Editing a minibinder against a bacterial BON domain-containing protein

Target sequence: MYTAALAAPVEARNSSVPADEDLENLQIRLEAVLGSYVREIRLLRRQDGLVLQGRARSFYAKQLAQTVLRRLCEAPVIANEIEVH

Starting binder: KLNNMKFSEKQLKLIYSVIEKKYGKSKKYNIYSAKFISKVLEFIQKWDDTIKSKVESMGIEFTDEEKVSSAVDTVVEMQ

The predicted pose of the binder on its target:
Amino acid sequence: MYTAALAAPVEARNSSVPADEDLENLQIRLEAVLGSYVREIRLLRRQDGLVLQGRARSFYAKQLAQTVLRRLCEAPVIANEIEVH
Amino acid sequence: KLNNMKFSEKQLKLIYSVIEKKYGKSKKYNIYSAKFISKVLEFIQKWDDTIKSKVESMGIEFTDEEKVSSAVDTVVEMQ
Repeated sequence: MYTAALAAPVEARNSSVPADEDLENLQIRLEAVLGSYVREIRLLRRQDGLVLQGRARSFYAKQLAQTVLRRLCEAPVIANEIEVH
Repeated sequence: KLNNMKFSEKQLKLIYSVIEKKYGKSKKYNIYSAKFISKVLEFIQKWDDTIKSKVESMGIEFTDEEKVSSAVDTVVEMQ
């Protein structure tokens, strides 16, 4: 007997992309490479991939961050929410 | 010394190939213009001057196609 949950478990954190430990390590690696180009880098787990956040002063830096992230991680980058100021 | 790698024939051929593959159907005006291409070349050089060594220290080697694709996408997003 199962209870069909309308809401998935806390999947935004654990289920569809790298585990929390792997995501934390990925964020540290991104900060090491990109910290002078993108501030406040954050990776958010979603059901179908990763969301990239941060603050950049150019579209170059925004696109650079996504390109590097795609090479470091097999999960899809479903949104690039880096703000360009 | 001279920096004669700003717009080699090899880079231009690759740039046009990437543009055709990714945007050839999208009817983006000016994607083949000299101004657009100059911007792409500028961003490719910027990649080589700034991020290349940091990425390589992580054991990652980006292909020319990946760098060009990133540069093309950057210029498209700016428009």

The structures are computer models, so every effect on binding is a prediction rather than a measurement.

1. Would the binder's Lys54Asp variant be a stronger or a weaker candidate than the starting design? Prediction: Weaker, it seems, so the start remains the parent, the design that each variant must beat to replace. Lys54, in helix 3, packs against target Val33 and hydrogen-bonds to target Ser36. The variant has no reliable docked model; a short, acidic aspartate probably lacks the reach and hydrocarbon surface for those contacts.

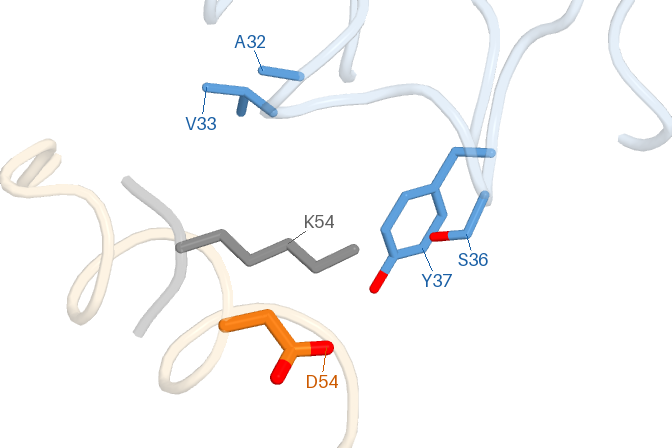
Lys54Asp near target Val33, Ser36 and Tyr37, with the old side chain gray, the new one orange and target residues blue. Here and below, any dashes link polar atoms that lie close in one sampled model; the text goes by what most predictions agree on, which may be fewer bonds.

2. How does Thr63Gln stack up against the parent on binding? Prediction: Far behind it. The binder's Thr63, in a loop, only grazes target Arg71, yet the variant cannot be placed with confidence. So small a contact does not explain the loss.

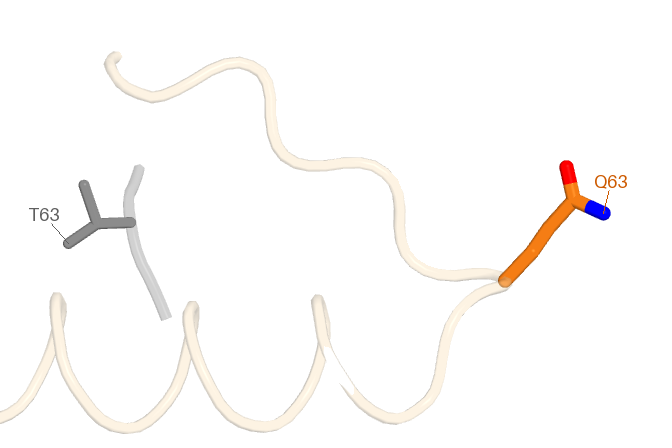
Thr63Gln overlaid on the parent's pose, with no target residue near enough to draw.

3. Does the variant with Lys46Ala, Phe62Leu, Glu66Asp and Ser70Asp hold the target more tightly? Prediction: Seemingly not; its grip loosens. In the parent, Lys46 rests on target Tyr60, Phe62 covers target Thr67, Val68 and Arg71, Glu66 forms a salt bridge with that arginine, and Ser70 hydrogen-bonds to the threonine. The variant's pose is uncertain, and no single edit can be blamed.

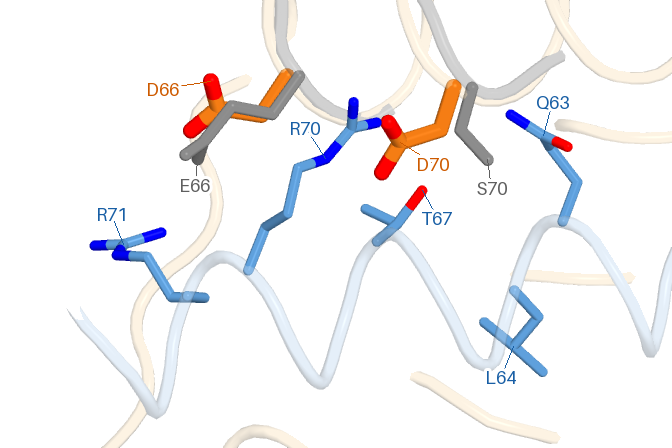
Ser70Asp and Glu66Asp overlaid on the parent's pose, near target Gln63, Thr67 and Arg71.

4. Would Ile51Ala, Glu61Pro and Glu66Val make a stronger or a weaker candidate? Prediction: Much weaker, it seems. Ile51 in helix 3 packs against target Val33, Tyr37 and Leu64, while Glu61's backbone and Glu66's charge both hold target Arg71. No dependable pose emerges. Alanine may leave a cavity, proline restricts the loop, and valine cannot form a salt bridge.

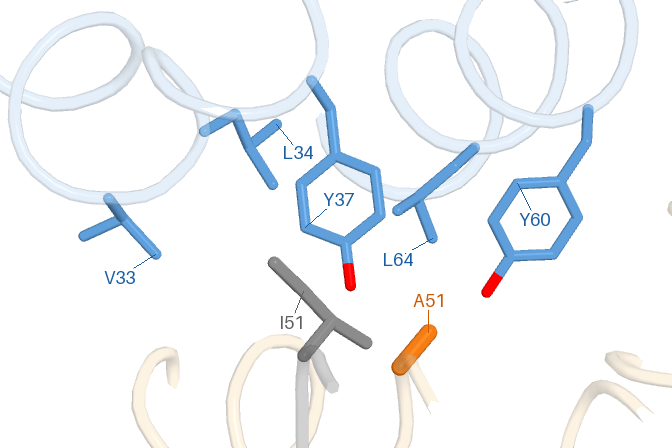
Ile51Ala near target Val33, Tyr37 and Leu64.

5. How does the variant with Lys46Glu, Val55Leu and Phe62Ala compare on binding? Prediction: It falls behind the parent. The edits reverse a charge beside target Tyr60, enlarge a residue that skims target Val33 and Val68, and remove the ring covering target Thr67, Val68 and Arg71. The docking is unresolved; lost nonpolar cover is one possible cause.

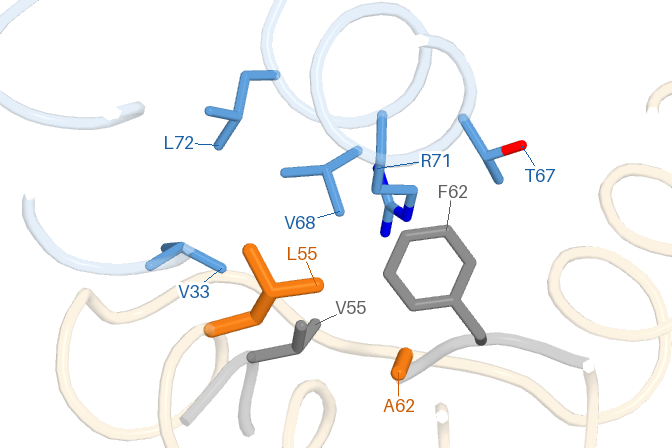
Phe62Ala and Val55Leu near target Val33, Thr67, Val68 and Arg71.

6. Do Val55Thr, Glu66Leu and Asp73Asn tighten the hold? Prediction: Seemingly not; it loosens greatly. Threonine brings a hydroxyl near target Val33 and Val68, leucine removes the charge paired with target Arg71, and asparagine neutralizes a residue lying against target Gln63. With the edits combined and no trustworthy pose, their effects cannot be separated.

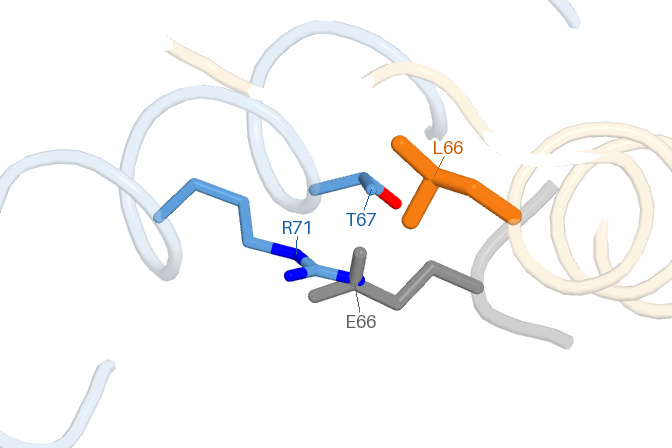
Glu66Leu near target Thr67 and Arg71.

7. Would Met58Leu, Glu61Asp, Phe62Tyr and Ser70Asn give a stronger or a weaker candidate? Prediction: Stronger, it seems, and this becomes the parent. Leu58 keeps methionine's contact with target Val33 but not with target Arg29 or Leu72. Asp61 loses the backbone hydrogen bond to target Arg71, Tyr62 has no consistent contact, and Asn70 trades target Thr67 for Gln63. The binder also shifts, bringing Ile51 onto target Tyr60 and Lys54 onto target Tyr37. The new seating may account for the gain, since the edited residues mostly lose contacts.

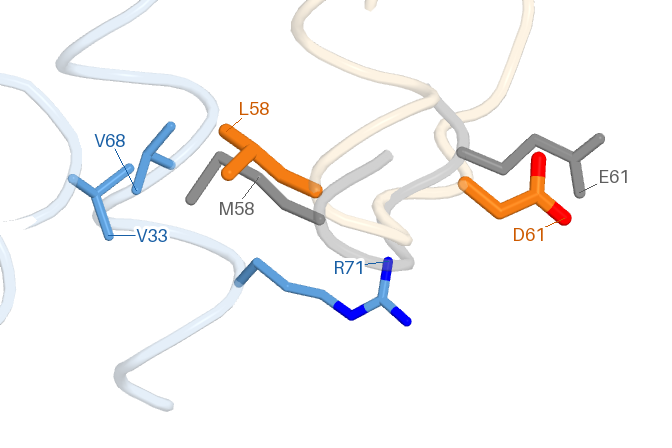
Met58Leu and Glu61Asp near target Val33, Val68 and Arg71, with the earlier binder overlaid on the variant's pose.

8. How do Asp61Glu, Glu66Asp and Asn70Leu stack up against this parent? Prediction: Behind it. Glu61 regains the backbone hydrogen bond to target Arg71, position 66 moves its salt bridge from target Arg70 to Arg71, and Leu70 extends beyond target Gln63 to Tyr60 and Leu64. These contacts look favorable and leave the loss unexplained.

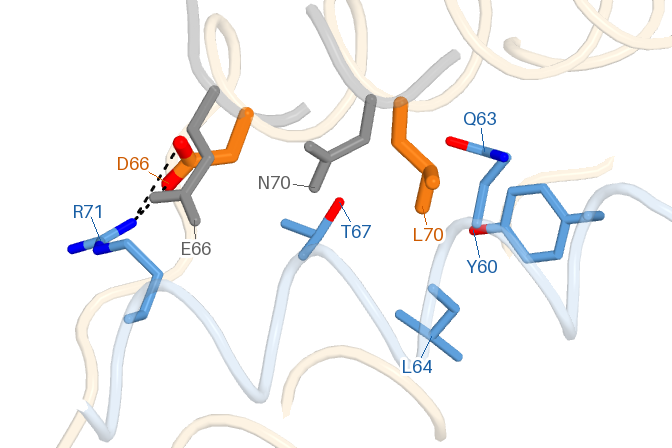
Asn70Leu and Glu66Asp near target Tyr60, Gln63, Leu64 and Arg71, with the parent overlaid on the variant's pose.

9. Does the variant with Glu9Lys, Ile31Val and Asp73Ser hold on more tightly? Prediction: Seemingly yes, and all three edits carry forward. These positions, in helix 1, a loop and helix 4, make no lasting target contact before or after. The effect may be indirect, perhaps through the binder's fold or its more positive charge.

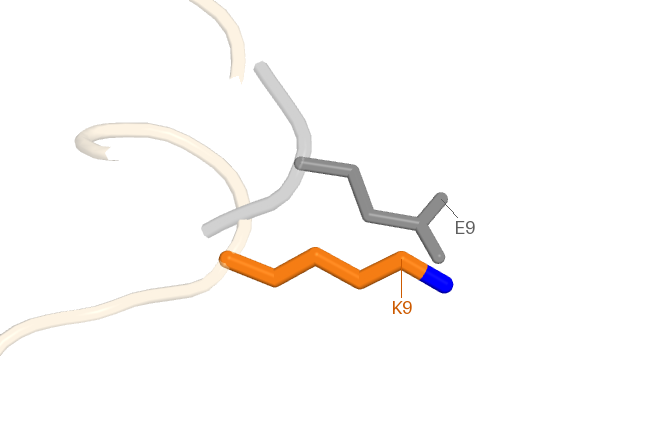
Glu9Lys, with no target residue near enough to draw.

10. Would Lys54Gln, Tyr62Leu and Asn70Leu make a stronger or a weaker candidate? Prediction: Stronger, it seems, making this the parent. Gln54 keeps the packing on target Tyr37 and adds a hydrogen bond to it. Leu62 touches target Arg71 as well as Thr67. Leu70 gives up a hydrogen bond to target Arg70 but spreads from target Gln63 onto Tyr60 and Leu64, a largely nonpolar patch that should suit it. Leucine made the same contacts in variant 8, so it cannot take the credit alone.

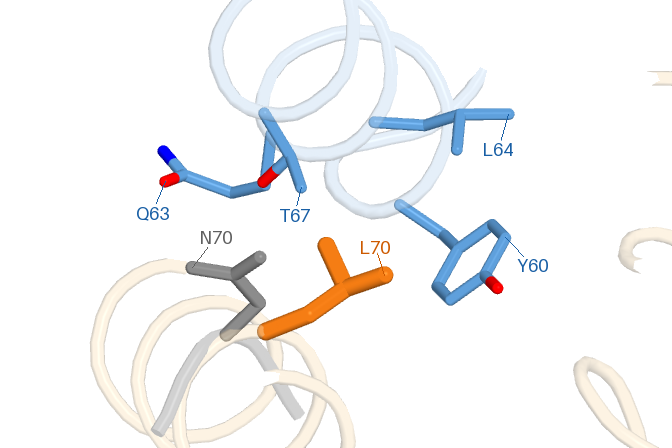
Asn70Leu near target Tyr60, Gln63, Leu64 and Thr67, with the parent overlaid on the variant's pose.

11. How does Val55Thr alone compare with the parent on binding? Prediction: Far behind it. Val55 now packs against target Val33, whereas threonine only brushes target Val33 and Val68. The binder's Ile51 and Ile60 also lose touch with target Tyr37 and Val68, respectively, though some contacts form elsewhere. The two side chains are similar in shape, suggesting that a hydroxyl is costly in this oily spot.

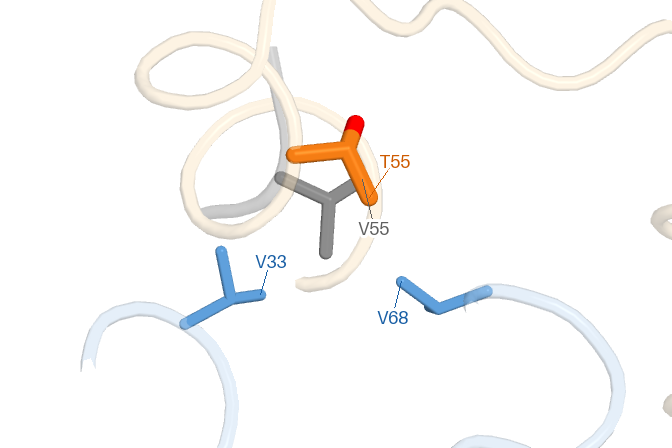
Val55Thr near target Val33 and Val68.

12. Does Ala71Gln hold the target more tightly? Prediction: Seemingly not; its grip is far looser. Neither side chain at this helix 4 position steadily touches the target. Contacts rearrange elsewhere, with the binder's Phe43 and Lys46 leaving target Tyr60, so the larger glutamine may disturb the binder's own packing.

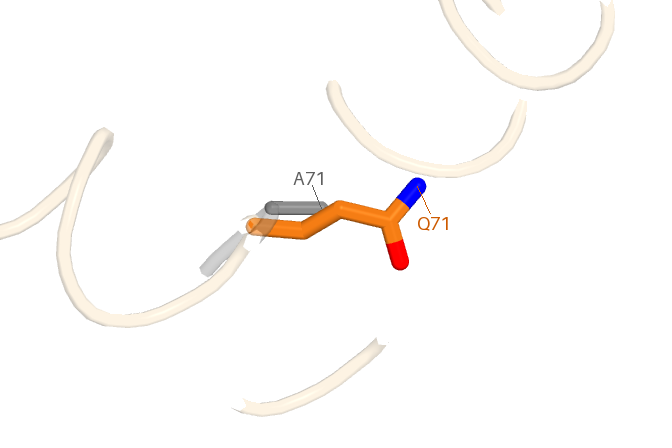
Ala71Gln, with no target residue near enough to draw.

13. Would Leu70Glu be a stronger or a weaker candidate? Prediction: Much weaker, it seems. Leu70 lies against target Tyr60, Gln63 and Leu64, and with glutamate no credible pose is found. This patch accommodates neutral serine and asparagine in earlier parents, so burying a charge is the likely problem.

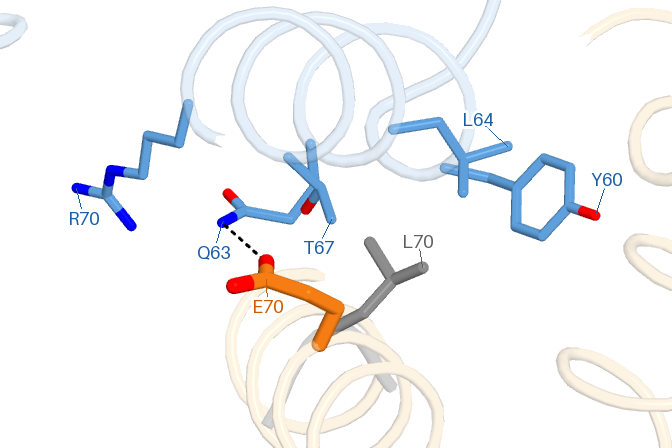
Leu70Glu near target Tyr60, Gln63 and Leu64.

14. How do Ile60Val, Thr63Ser and Leu70Glu together stack up? Prediction: Far behind the parent. Valine trims a loop residue that packs against target Val68, Arg71 and Leu72, while serine replaces one at the fringe of that arginine. The pose is again uncertain. Leu70Glu does comparable harm alone, so little can be learned about the other two.

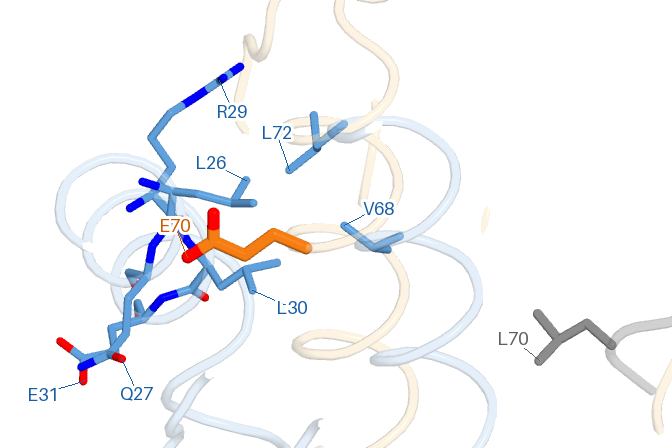
Leu70Glu overlaid on the parent's pose, with target residues including Leu26, Leu30, Val68 and Leu72.

15. Does Thr63Lys tighten the hold? Prediction: Seemingly yes, and it becomes the parent. Threonine grazes target Arg71, while lysine makes no regular contact. Elsewhere, the binder's Val55 moves from target Val33 to Val68 and Glu77 gains target Gln63, while Ile51 leaves target Tyr37 and Leu62 leaves target Arg71. The contacts do not explain why lysine helps here when glutamine hurts the starting design.

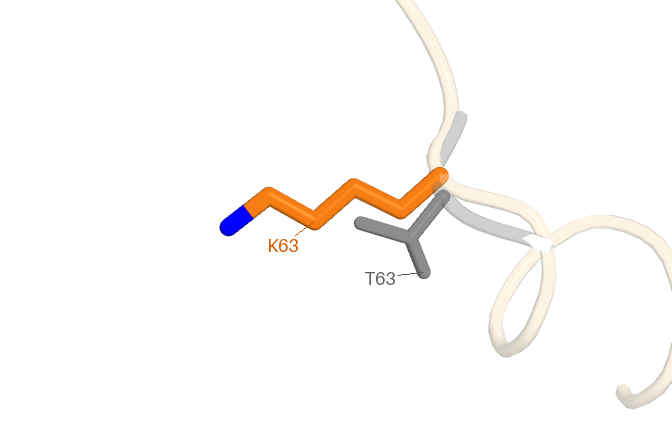
Thr63Lys, with no target residue near enough to draw.

16. Would Leu58Tyr, Thr74Ile and Glu77Asp give a stronger or a weaker candidate? Prediction: Much weaker, it seems. Leu58 sits against target Val33 and Leu72, Thr74 against target Phe59 and Tyr60, and Glu77 forms a salt bridge with target Lys62. The variant has no reliable placement. Two bulkier residues may crowd the interface, and the shorter acid may fall short of its partner.

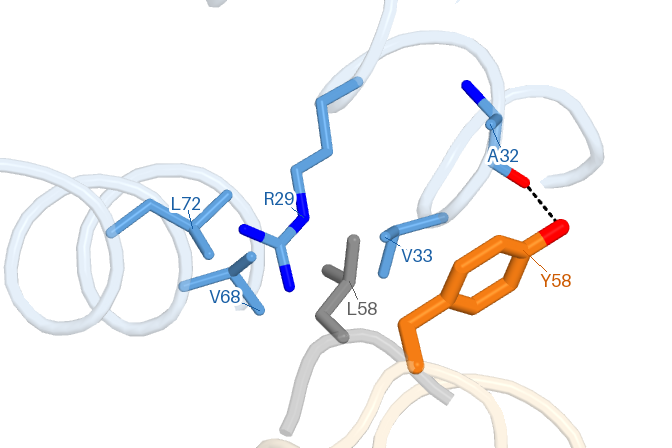
Leu58Tyr near target Arg29, Val33 and Leu72.

17. How does the variant with Ile60Phe, Glu66Asp and Leu70Phe compare on binding? Prediction: It trails the parent by a wide margin. Rings replace Ile60, on target Val68, Arg71 and Leu72, and Leu70, on target Tyr60, Gln63 and Leu64, while the acid paired with target Arg71 shortens. The docking is uncertain; crowding is plausible, but no edit is isolated.

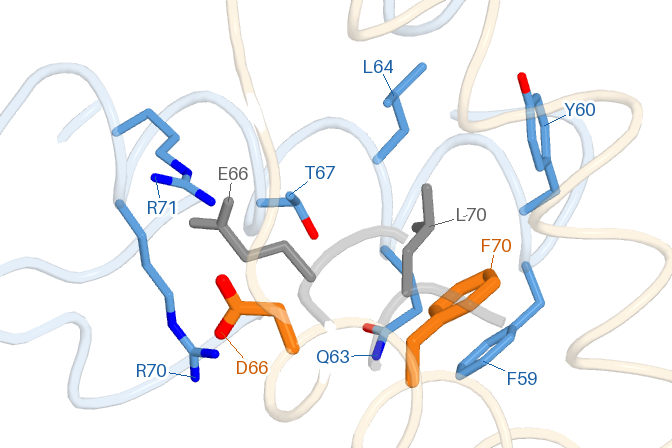
Leu70Phe and Glu66Asp near target Tyr60, Gln63, Leu64 and Arg71.

Which design comes out best? Variant 15, which has a confidently modeled interface and is predicted to bind far better than the start. Its net edits are Glu9Lys, Ile31Val, Lys54Gln, Met58Leu, Glu61Asp, Phe62Leu, Thr63Lys, Ser70Leu and Asp73Ser.

Final binder: KLNNMKFSKKQLKLIYSVIEKKYGKSKKYNVYSAKFISKVLEFIQKWDDTIKSQVESLGIDLKDEEKVSLAVSTVVEMQ

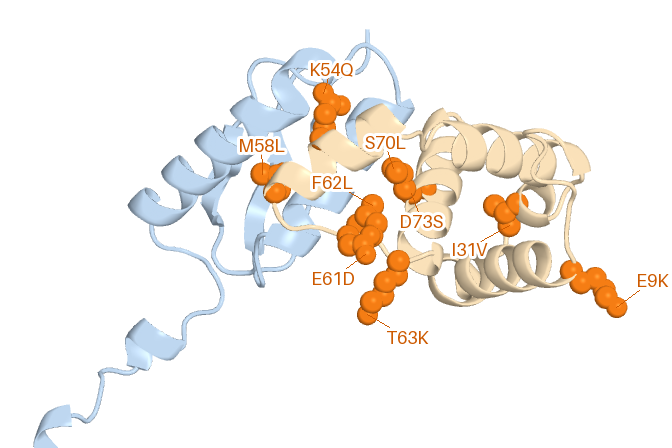
The final complex, with the target pale blue, the binder pale orange and side chains that differ from the start as orange spheres.

What does this target want from a binder? The predictions favor medium-sized nonpolar side chains along its helices: binder Ile51 and Leu70 on target Tyr60 and Leu64, and binder Val55, Leu58 and Ile60 across target Val33, Val68 and Leu72. Binder Phe43, Lys46, Thr74 and Met78 add cover over target Phe59 and Tyr60.

Polar partners complete the modeled interface. Binder Gln54 and Ser73 hydrogen-bond to target Tyr37 and Gln63, Asp61's backbone and Glu66's charge hold target Arg71, and Glu77 pairs with target Lys62.

Single edits argue against binder Asp54, Thr55, Glu70 and Gln71, and favor lysine at binder position 63, where glutamine does poorly in the starting design. Aromatic rings at binder positions 58, 60 and 70 and shorter acids at 66 and 77 also look unfavorable, though only in combined edits.